# Nanobody replacements against a Streptomyces helix-turn-helix protein

The starting design is a 119-residue nanobody (VHH) modelled against a helix-turn-helix domain-containing protein from Streptomyces, possibly one domain of a longer chain. All structures here are computed, so every effect on binding is a prediction, not a measurement.

Target sequence: MRDALERLHTQPEHPWTTETLAVATSVSRATLSRRFRSVLGQTPGAYVTQWRIDLASVRLRDTDEPVESISGAVGYGSPHAFSRAFGRVRGTTPDGRPPAPPAGRRSAPRPRWRR

Starting nanobody: QVQLQESGGGLVQSGGSLRLSCAASRNDFSDYIMGWYRQAPGNQRELVASILNTGSAMYVDSVKGRFTISRDIAENTVYLQMNSLNPEDTAVYYCKGVDIDDDEGPDYWGKGTQVTVSS

The predicted pose of the binder on its target:
Amino acid sequence: MRDALERLHTQPEHPWTTETLAVATSVSRATLSRRFRSVLGQTPGAYVTQWRIDLASVRLRDTDEPVESISGAVGYGSPHAFSRAFGRVRGTTPDGRPPAPPAGRRSAPRPRWRR
Amino acid sequence: QVQLQESGGGLVQSGGSLRLSCAASRNDFSDYIMGWYRQAPGNQRELVASILNTGSAMYVDSVKGRFTISRDIAENTVYLQMNSLNPEDTAVYYCKGVDIDDDEGPDYWGKGTQVTVSS
């Protein structure tokens, strides 16, 4: 468990999934998934996303770095993917504005179960 | 509905090289973690290499220094350059896409391409 968290925390730019983290830590995928759910209440992927966005939030607040540079440094090569993940975790766009609603034929409230 | 299609497999002598390609049709995988997997007869599929859309890559120890994963985001294509091949690399090679933010979602697999390395 500690080895997995240390890798995620120090190397957010790596292509982490449950499976790649399991390989890197020499444990089975099932064991890793079980430990994350039991100890942290999340999947490894959800934890990685939250960590990446938390790191990005600190850098956005504390530096003048461009959003594109910060997003790449935490593992997002697309501004769109970064903004979507940021909105899911923080409730705002990276510049602090409310996220745009999903595109659709008619404006309807987004279902809460998809958050 | 997702259509990943691998190509570039074939028969090659030990010490040789092959370049595999994985093209996505119909779907944009630019926001996905892409990877190559392989399955030898009688074995389970195993990870070979994985890559973010930043170009950051990860390799299993058995292929480090010999294989290089890369991707072209604009062409929606992932590559695996395989050098210094040996008979133990013989397998069906599959490409896979995983959403960077939702690894509980469905896996997107290609159909596979055969690589056979003769001694």

Numbering runs sequentially along each chain, with no antibody scheme, and replacements are always in the binder.

The nanobody lies across several neighbouring patches. Binder I33, L47, S50, L52, M58 and V98 cover the target stretch from H14 to V23, while binder Y37 hydrogen-bonds to target E19 and binder K96 forms a salt bridge with it. Binder D31, N53, T54, I100 and D101 meet the target's G75–S78 loop. Further along CDR3, D103 hydrogen-bonds to target T18 and G45, and E104 pairs with target R37.

## 1. L52N + D103W

L52N + D103W gives a predicted gain over the start and becomes the working design. In CDR3, W103 trades the aspartate's hydrogen bonds for broad contact with target W16, T17, T18, P44, G45 and V48. A large indole plausibly suits this fairly nonpolar patch, where burying a carboxylate would be costly.

In CDR2, N52 keeps the leucine's contact with target P15, leaves H14 and G75, and hydrogen-bonds to the target E13 backbone, a bond that binder S56 loses. Either replacement could contribute to the gain.

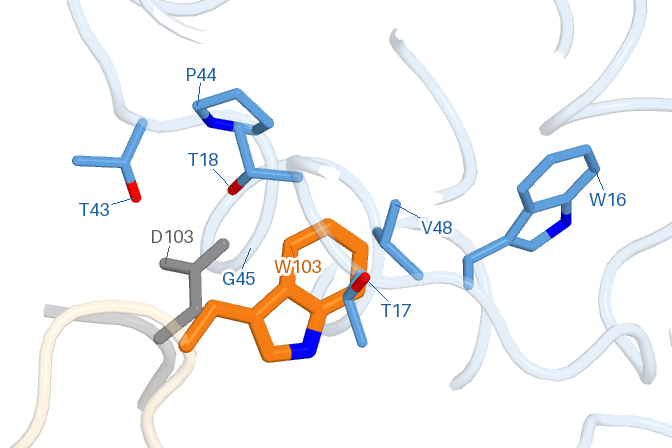
D103W beside target W16, T18, P44 and V48, with the old side chain gray, the new one orange and target residues blue. Here and below, any dashes link polar atoms that lie close in one sampled model; a bond that most other predictions lack is treated as absent in the text.

## 2. V98K + I100S + E104D

This CDR3 mutant brings a large predicted loss and is set aside. In the working design, V98 rests against target T17, I100 rests against target Y76, and E104 only grazes the target. The mutant cannot be placed reliably, so its contacts are unknown. Turning two hydrophobic contact residues into a charged one and a small polar one is a possible cause.

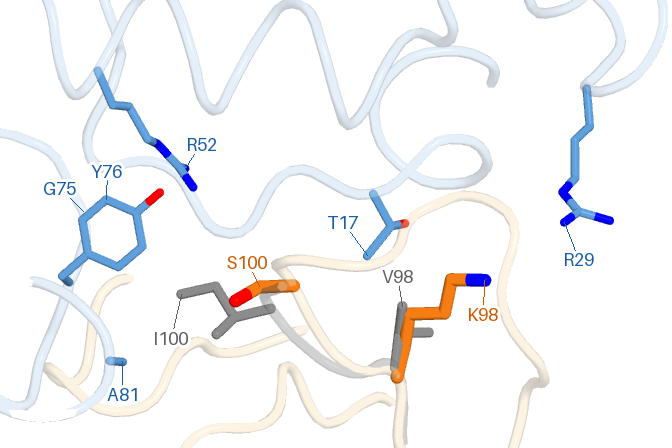
I100S and V98K, laid onto the earlier design's pose, near target T17, R29, R52 and Y76.

## 3. T54I + A57L + D101Q

These replacements are predicted to diminish binding sharply, and the working design stands. Beforehand, binder T54 and A57 make only glancing contact, whereas D101 forms salt bridges with target R84 and R88. Neutral glutamine cannot supply that charge pairing. This may matter, but the mutant yields no dependable binding geometry in which to check it.

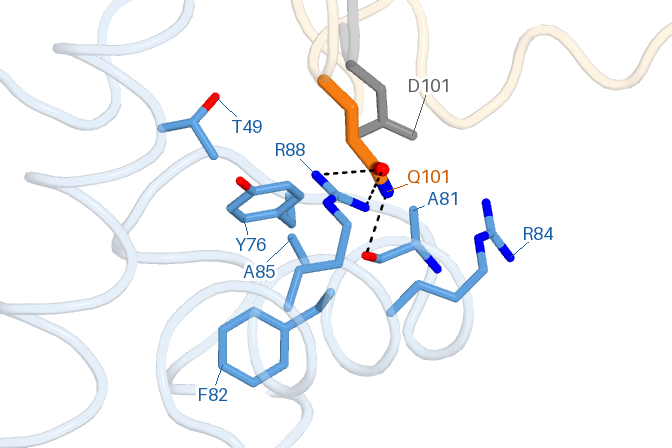
D101Q with target T49, Y76, R84 and R88.

## 4. I33T + I51N

I33T + I51N is predicted to boost binding, and both replacements join the working design. T33 in CDR1 touches target P15 and T17 as isoleucine does, and CDR2 position 51 stays at the fringe of target P15. Nearby, binder T54 regains target G75 and binder S56 recovers its bond to the E13 backbone, while binder S50 and D101 lose some packing. The contacts at the replaced positions do not explain the gain.

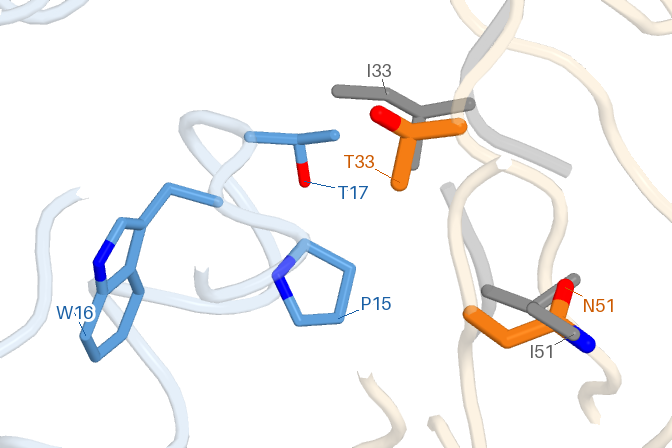
I33T and I51N near target P15, W16 and T17.

## 5. D31T + S56N

Predicted binding is essentially unchanged, so neither replacement is kept. In CDR1, D31 has a hydrogen bond to target S78 and a salt bridge to R84, which T31 exchanges for contact with target A81. Binder N56 stays against target E13 without the serine's backbone bond. These polar links appear dispensable, or else their loss is offset.

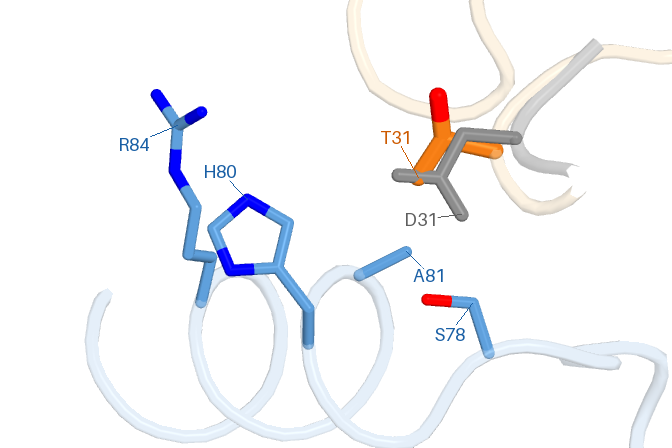
D31T beside target S78, H80, A81 and R84.

## 6. N51I + W103D

Restoring these two starting residues produces a large predicted loss, and the mutant is dropped. Binder position 51 hardly reaches the target in either form. D103 hydrogen-bonds to target T18 but gives up the tryptophan's coverage of W16–T18, P44, G45 and V48. That lost packing is the likelier cause.

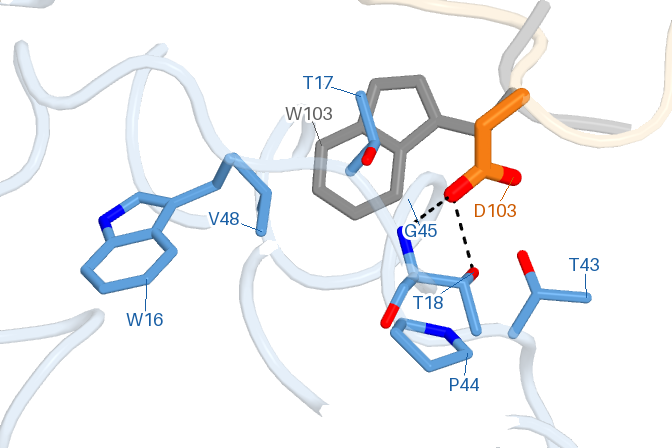
W103D among target W16, T18, T43, P44 and V48.

## 7. M58I + W103D

With M58I + W103D, predicted binding falls steeply, leaving the working design as it is. I58 in CDR2 keeps target P15 and W16 but misses T20, which the longer methionine reaches. D103 holds target T17 and T18 while leaving the rest of the tryptophan's patch. Both positions shed packing, so both may share the cost.

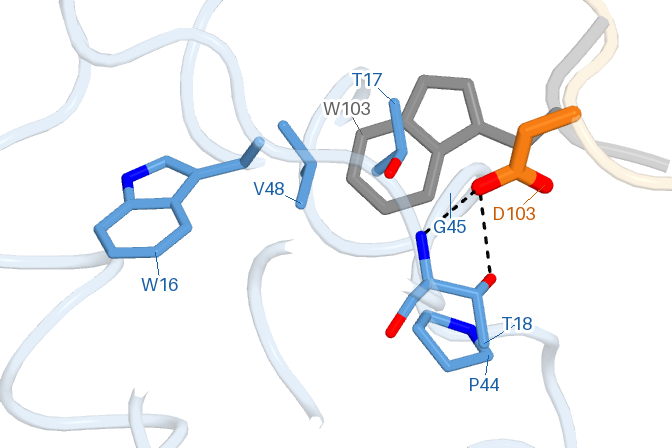
W103D against target W16, T17, T18 and G45.

## 8. D31N + T33D

A large predicted loss follows from this CDR1 pair, which is not retained. The mutant has no trustworthy placement on the target. N31 removes the charge that pairs with target R84, and D33 puts a carboxylate where threonine meets target P15 and T17. Since mutant 5 tolerates losing D31, charge at position 33 is the stronger suspect.

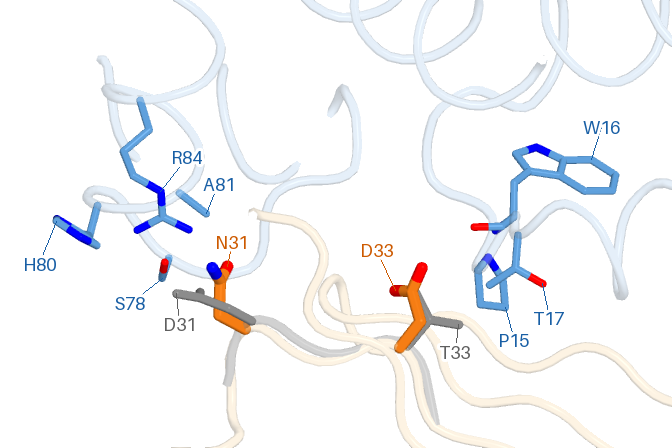
D31N and T33D, laid onto the earlier design's pose, with target P15, T17, S78 and R84.

## 9. W103Y + E104T

This pair is predicted to diminish binding greatly and is discarded. Y103 leaves the tryptophan's patch for target A46 and R88. T104 also meets target R88, whereas the glutamate only skims T18 and T43. The tip of CDR3 appears to shift, so an aromatic ring at 103 does not guarantee the same fit.

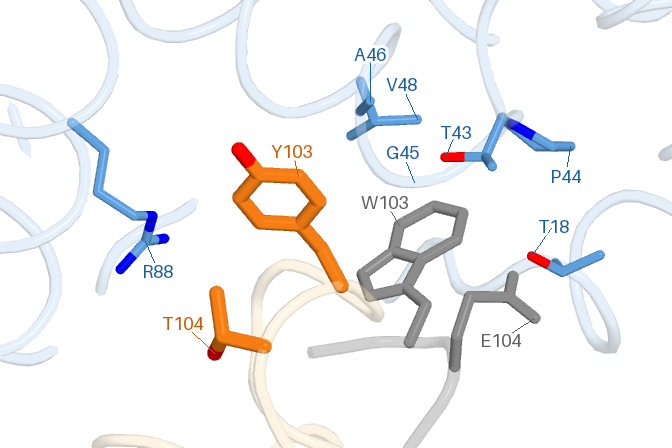
W103Y and E104T with target T18, T43, A46 and R88.

## 10. V98S + W103L

The result is a large predicted loss, and the working design holds. S98 has no consistent target contact in place of the valine's with T17. L103 reaches only target G45 and V48 within the tryptophan's patch, and binder D107 loses a salt bridge to target R29. Leucine is hydrophobic but may be too small to span this surface.

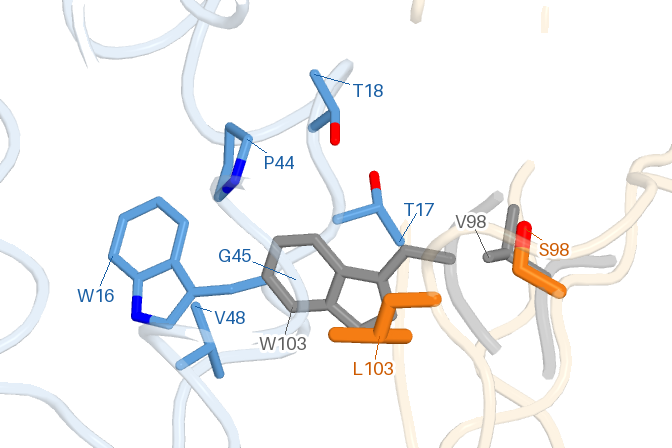
W103L and V98S near target T17, T18, G45 and V48.

## 11. N51I + N53G + M58F

These CDR2 replacements deliver a predicted gain and all enter the working design. F58 keeps the methionine's contacts with target P15 and T20, leaves W16, and extends to V23 and A24. Its ring plausibly suits that nonpolar helix face. G53 loses the asparagine's bond to the target G77 backbone, and binder I51 remains peripheral.

Elsewhere, binder D101 swaps its salt bridge with target R84 for hydrogen bonds to T49 and Y76, and binder S56 and D107 lose polar links. F58 offers the most visible explanation, though its effect is not isolated.

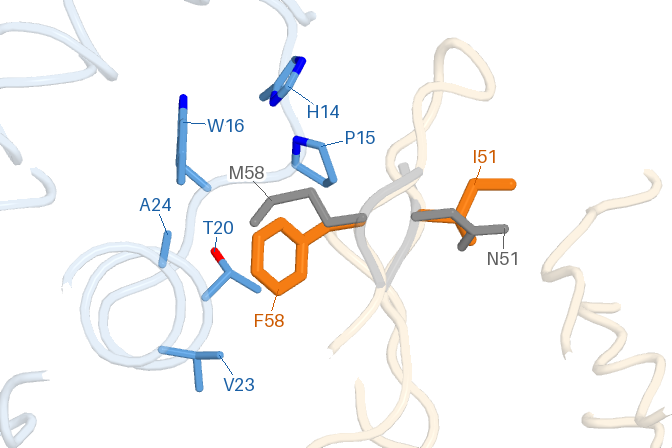
M58F and N51I with target P15, T20, V23 and A24.

## 12. F58M + W103D

F58M + W103D is predicted to diminish binding severely and is not adopted. M58 regains target W16 but withdraws from V23 and A24. D103 hydrogen-bonds to target T18 and, through its own backbone, to R29. These bonds apparently cannot make up for the packing of the two aromatic side chains.

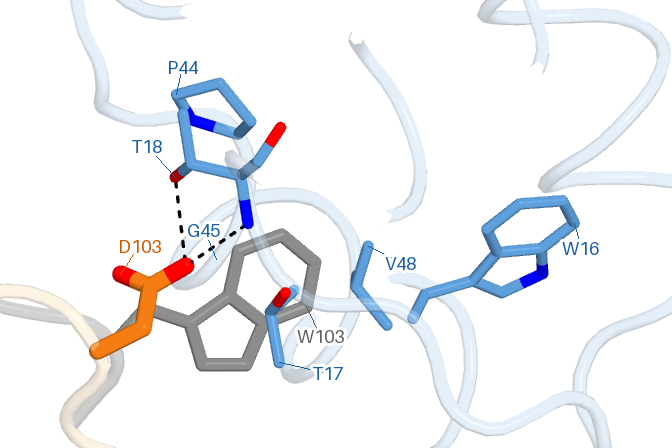
W103D beside target T17, T18, P44 and V48.

## 13. I51F + D101H

This mutant shows a predicted loss, so the working design stays. Even as phenylalanine, binder position 51 scarcely meets target P15. H101 gives up the aspartate's hydrogen bonds to target T49 and Y76 and lies against A81, R84 and A85. Binder D31 also loses its bond to target S78. A carboxylate may be the better match for the hydroxyls and arginines around position 101.

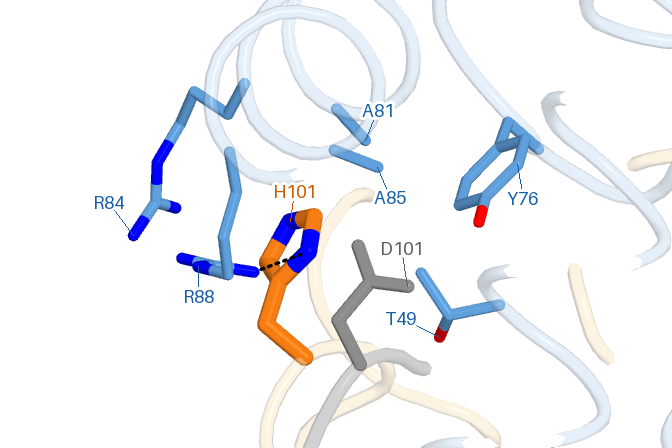
D101H among target T49, Y76, A81, R84 and A85.

## 14. S50N + F58N + W103F

Together, these replacements are predicted to diminish binding, and none is carried forward. F103 touches the same target residues as tryptophan, and N50 adds a bond to the target P15 backbone where serine makes little contact. However, N58 retreats from target T20, V23 and A24 to sit by H14 and P15, and binder L47 also loses T20. Uncovering that helix may explain the loss, although the smaller ring at 103 could contribute.

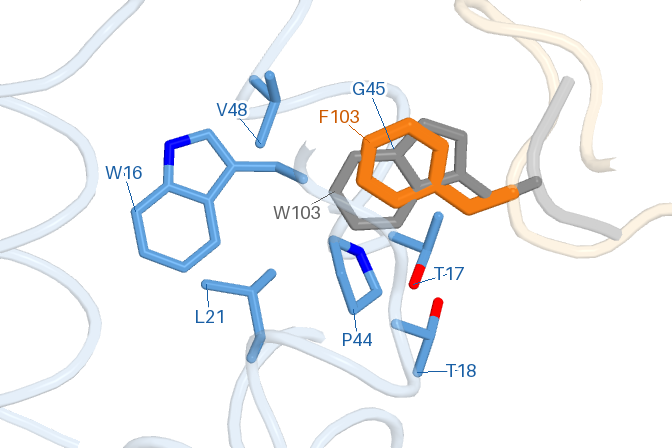
W103F with target W16, T18, L21, P44 and V48.

## 15. T54S + W103D

A predicted loss leaves the working design unchanged. S54 keeps target G72 and G75 but lacks the threonine's contact with Y76. D103 merely brushes target T43 and G45, and binder V98 slips off target T17. As in the other mutants that restore this aspartate, reduced packing around position 103 is a likely factor.

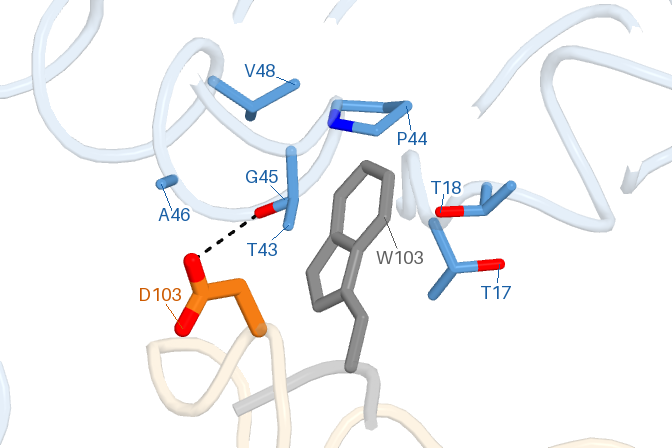
W103D near target T18, T43, G45 and A46.

## 16. V98I + I100P

V98I + I100P incurs a large predicted loss and is set aside. I98 preserves the valine's contact with target T17, but P100 leaves target Y76 and only just reaches T49. Binder D101 loses its hydrogen bonds to target T49 and Y76, pairing with R84 instead, and binder T33 loses target P15. Proline's constrained backbone may reshape CDR3 as well as removing a hydrophobic contact.

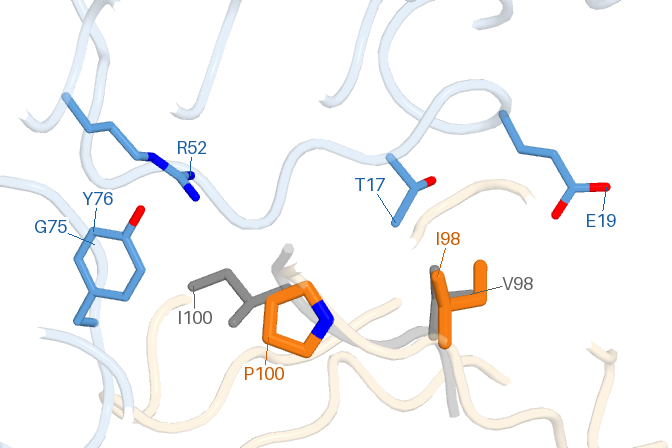
I100P and V98I with target T17, E19, R52 and Y76.

## The final design

Mutant 11 is the best overall, with a large predicted gain over the start and a confidently modelled interface. It carries I33T + L52N + N53G + M58F + D103W, with position 51 back at isoleucine.

Final nanobody: QVQLQESGGGLVQSGGSLRLSCAASRNDFSDYTMGWYRQAPGNQRELVASINGTGSAFYVDSVKGRFTISRDIAENTVYLQMNSLNPEDTAVYYCKGVDIDDWEGPDYWGKGTQVTVSS

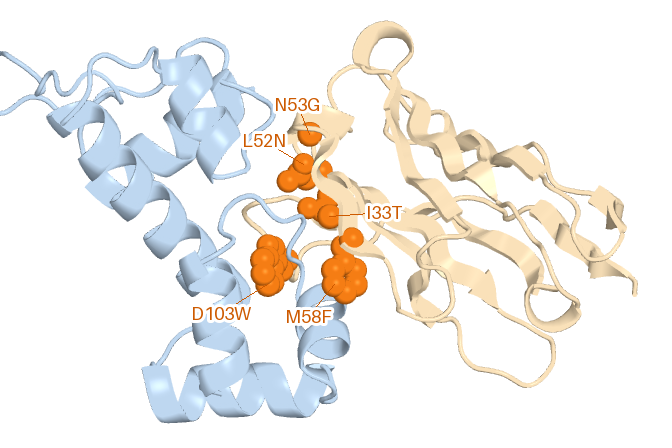
The whole final complex, with the target pale blue, the binder pale orange and side chains that differ from the start as orange spheres.

## What this target wants from a binder

Every mutant combines replacements, so preferences at single positions are inferences. The predictions most consistently favor tryptophan at binder position 103, spanning target W16–T18, P44, G45 and V48. Every mutant that removes it fares worse, although phenylalanine can reach the same residues. They also favor phenylalanine at binder position 58, against target P15 and the helix face of T20, V23 and A24.

Around these anchors, the favored binder has hydrophobic V98 and I100 on target T17 and Y76, and small, neutral T33 on target P15 and T17. Binder N52 bonds to the target E13 backbone, binder K96 pairs with target E19, and binder D101 offers a carboxylate to target T49 and Y76 or the nearby arginines. Binder positions 31, 53 and 56 look more permissive, and 51 contributes little direct contact.

The predictions argue against charge at binder positions 33, 98 or 103, proline or serine at 100, and removal of the acid at 101. Above all, they disfavor trading broad aromatic packing for a small polar side chain, even one that makes hydrogen bonds.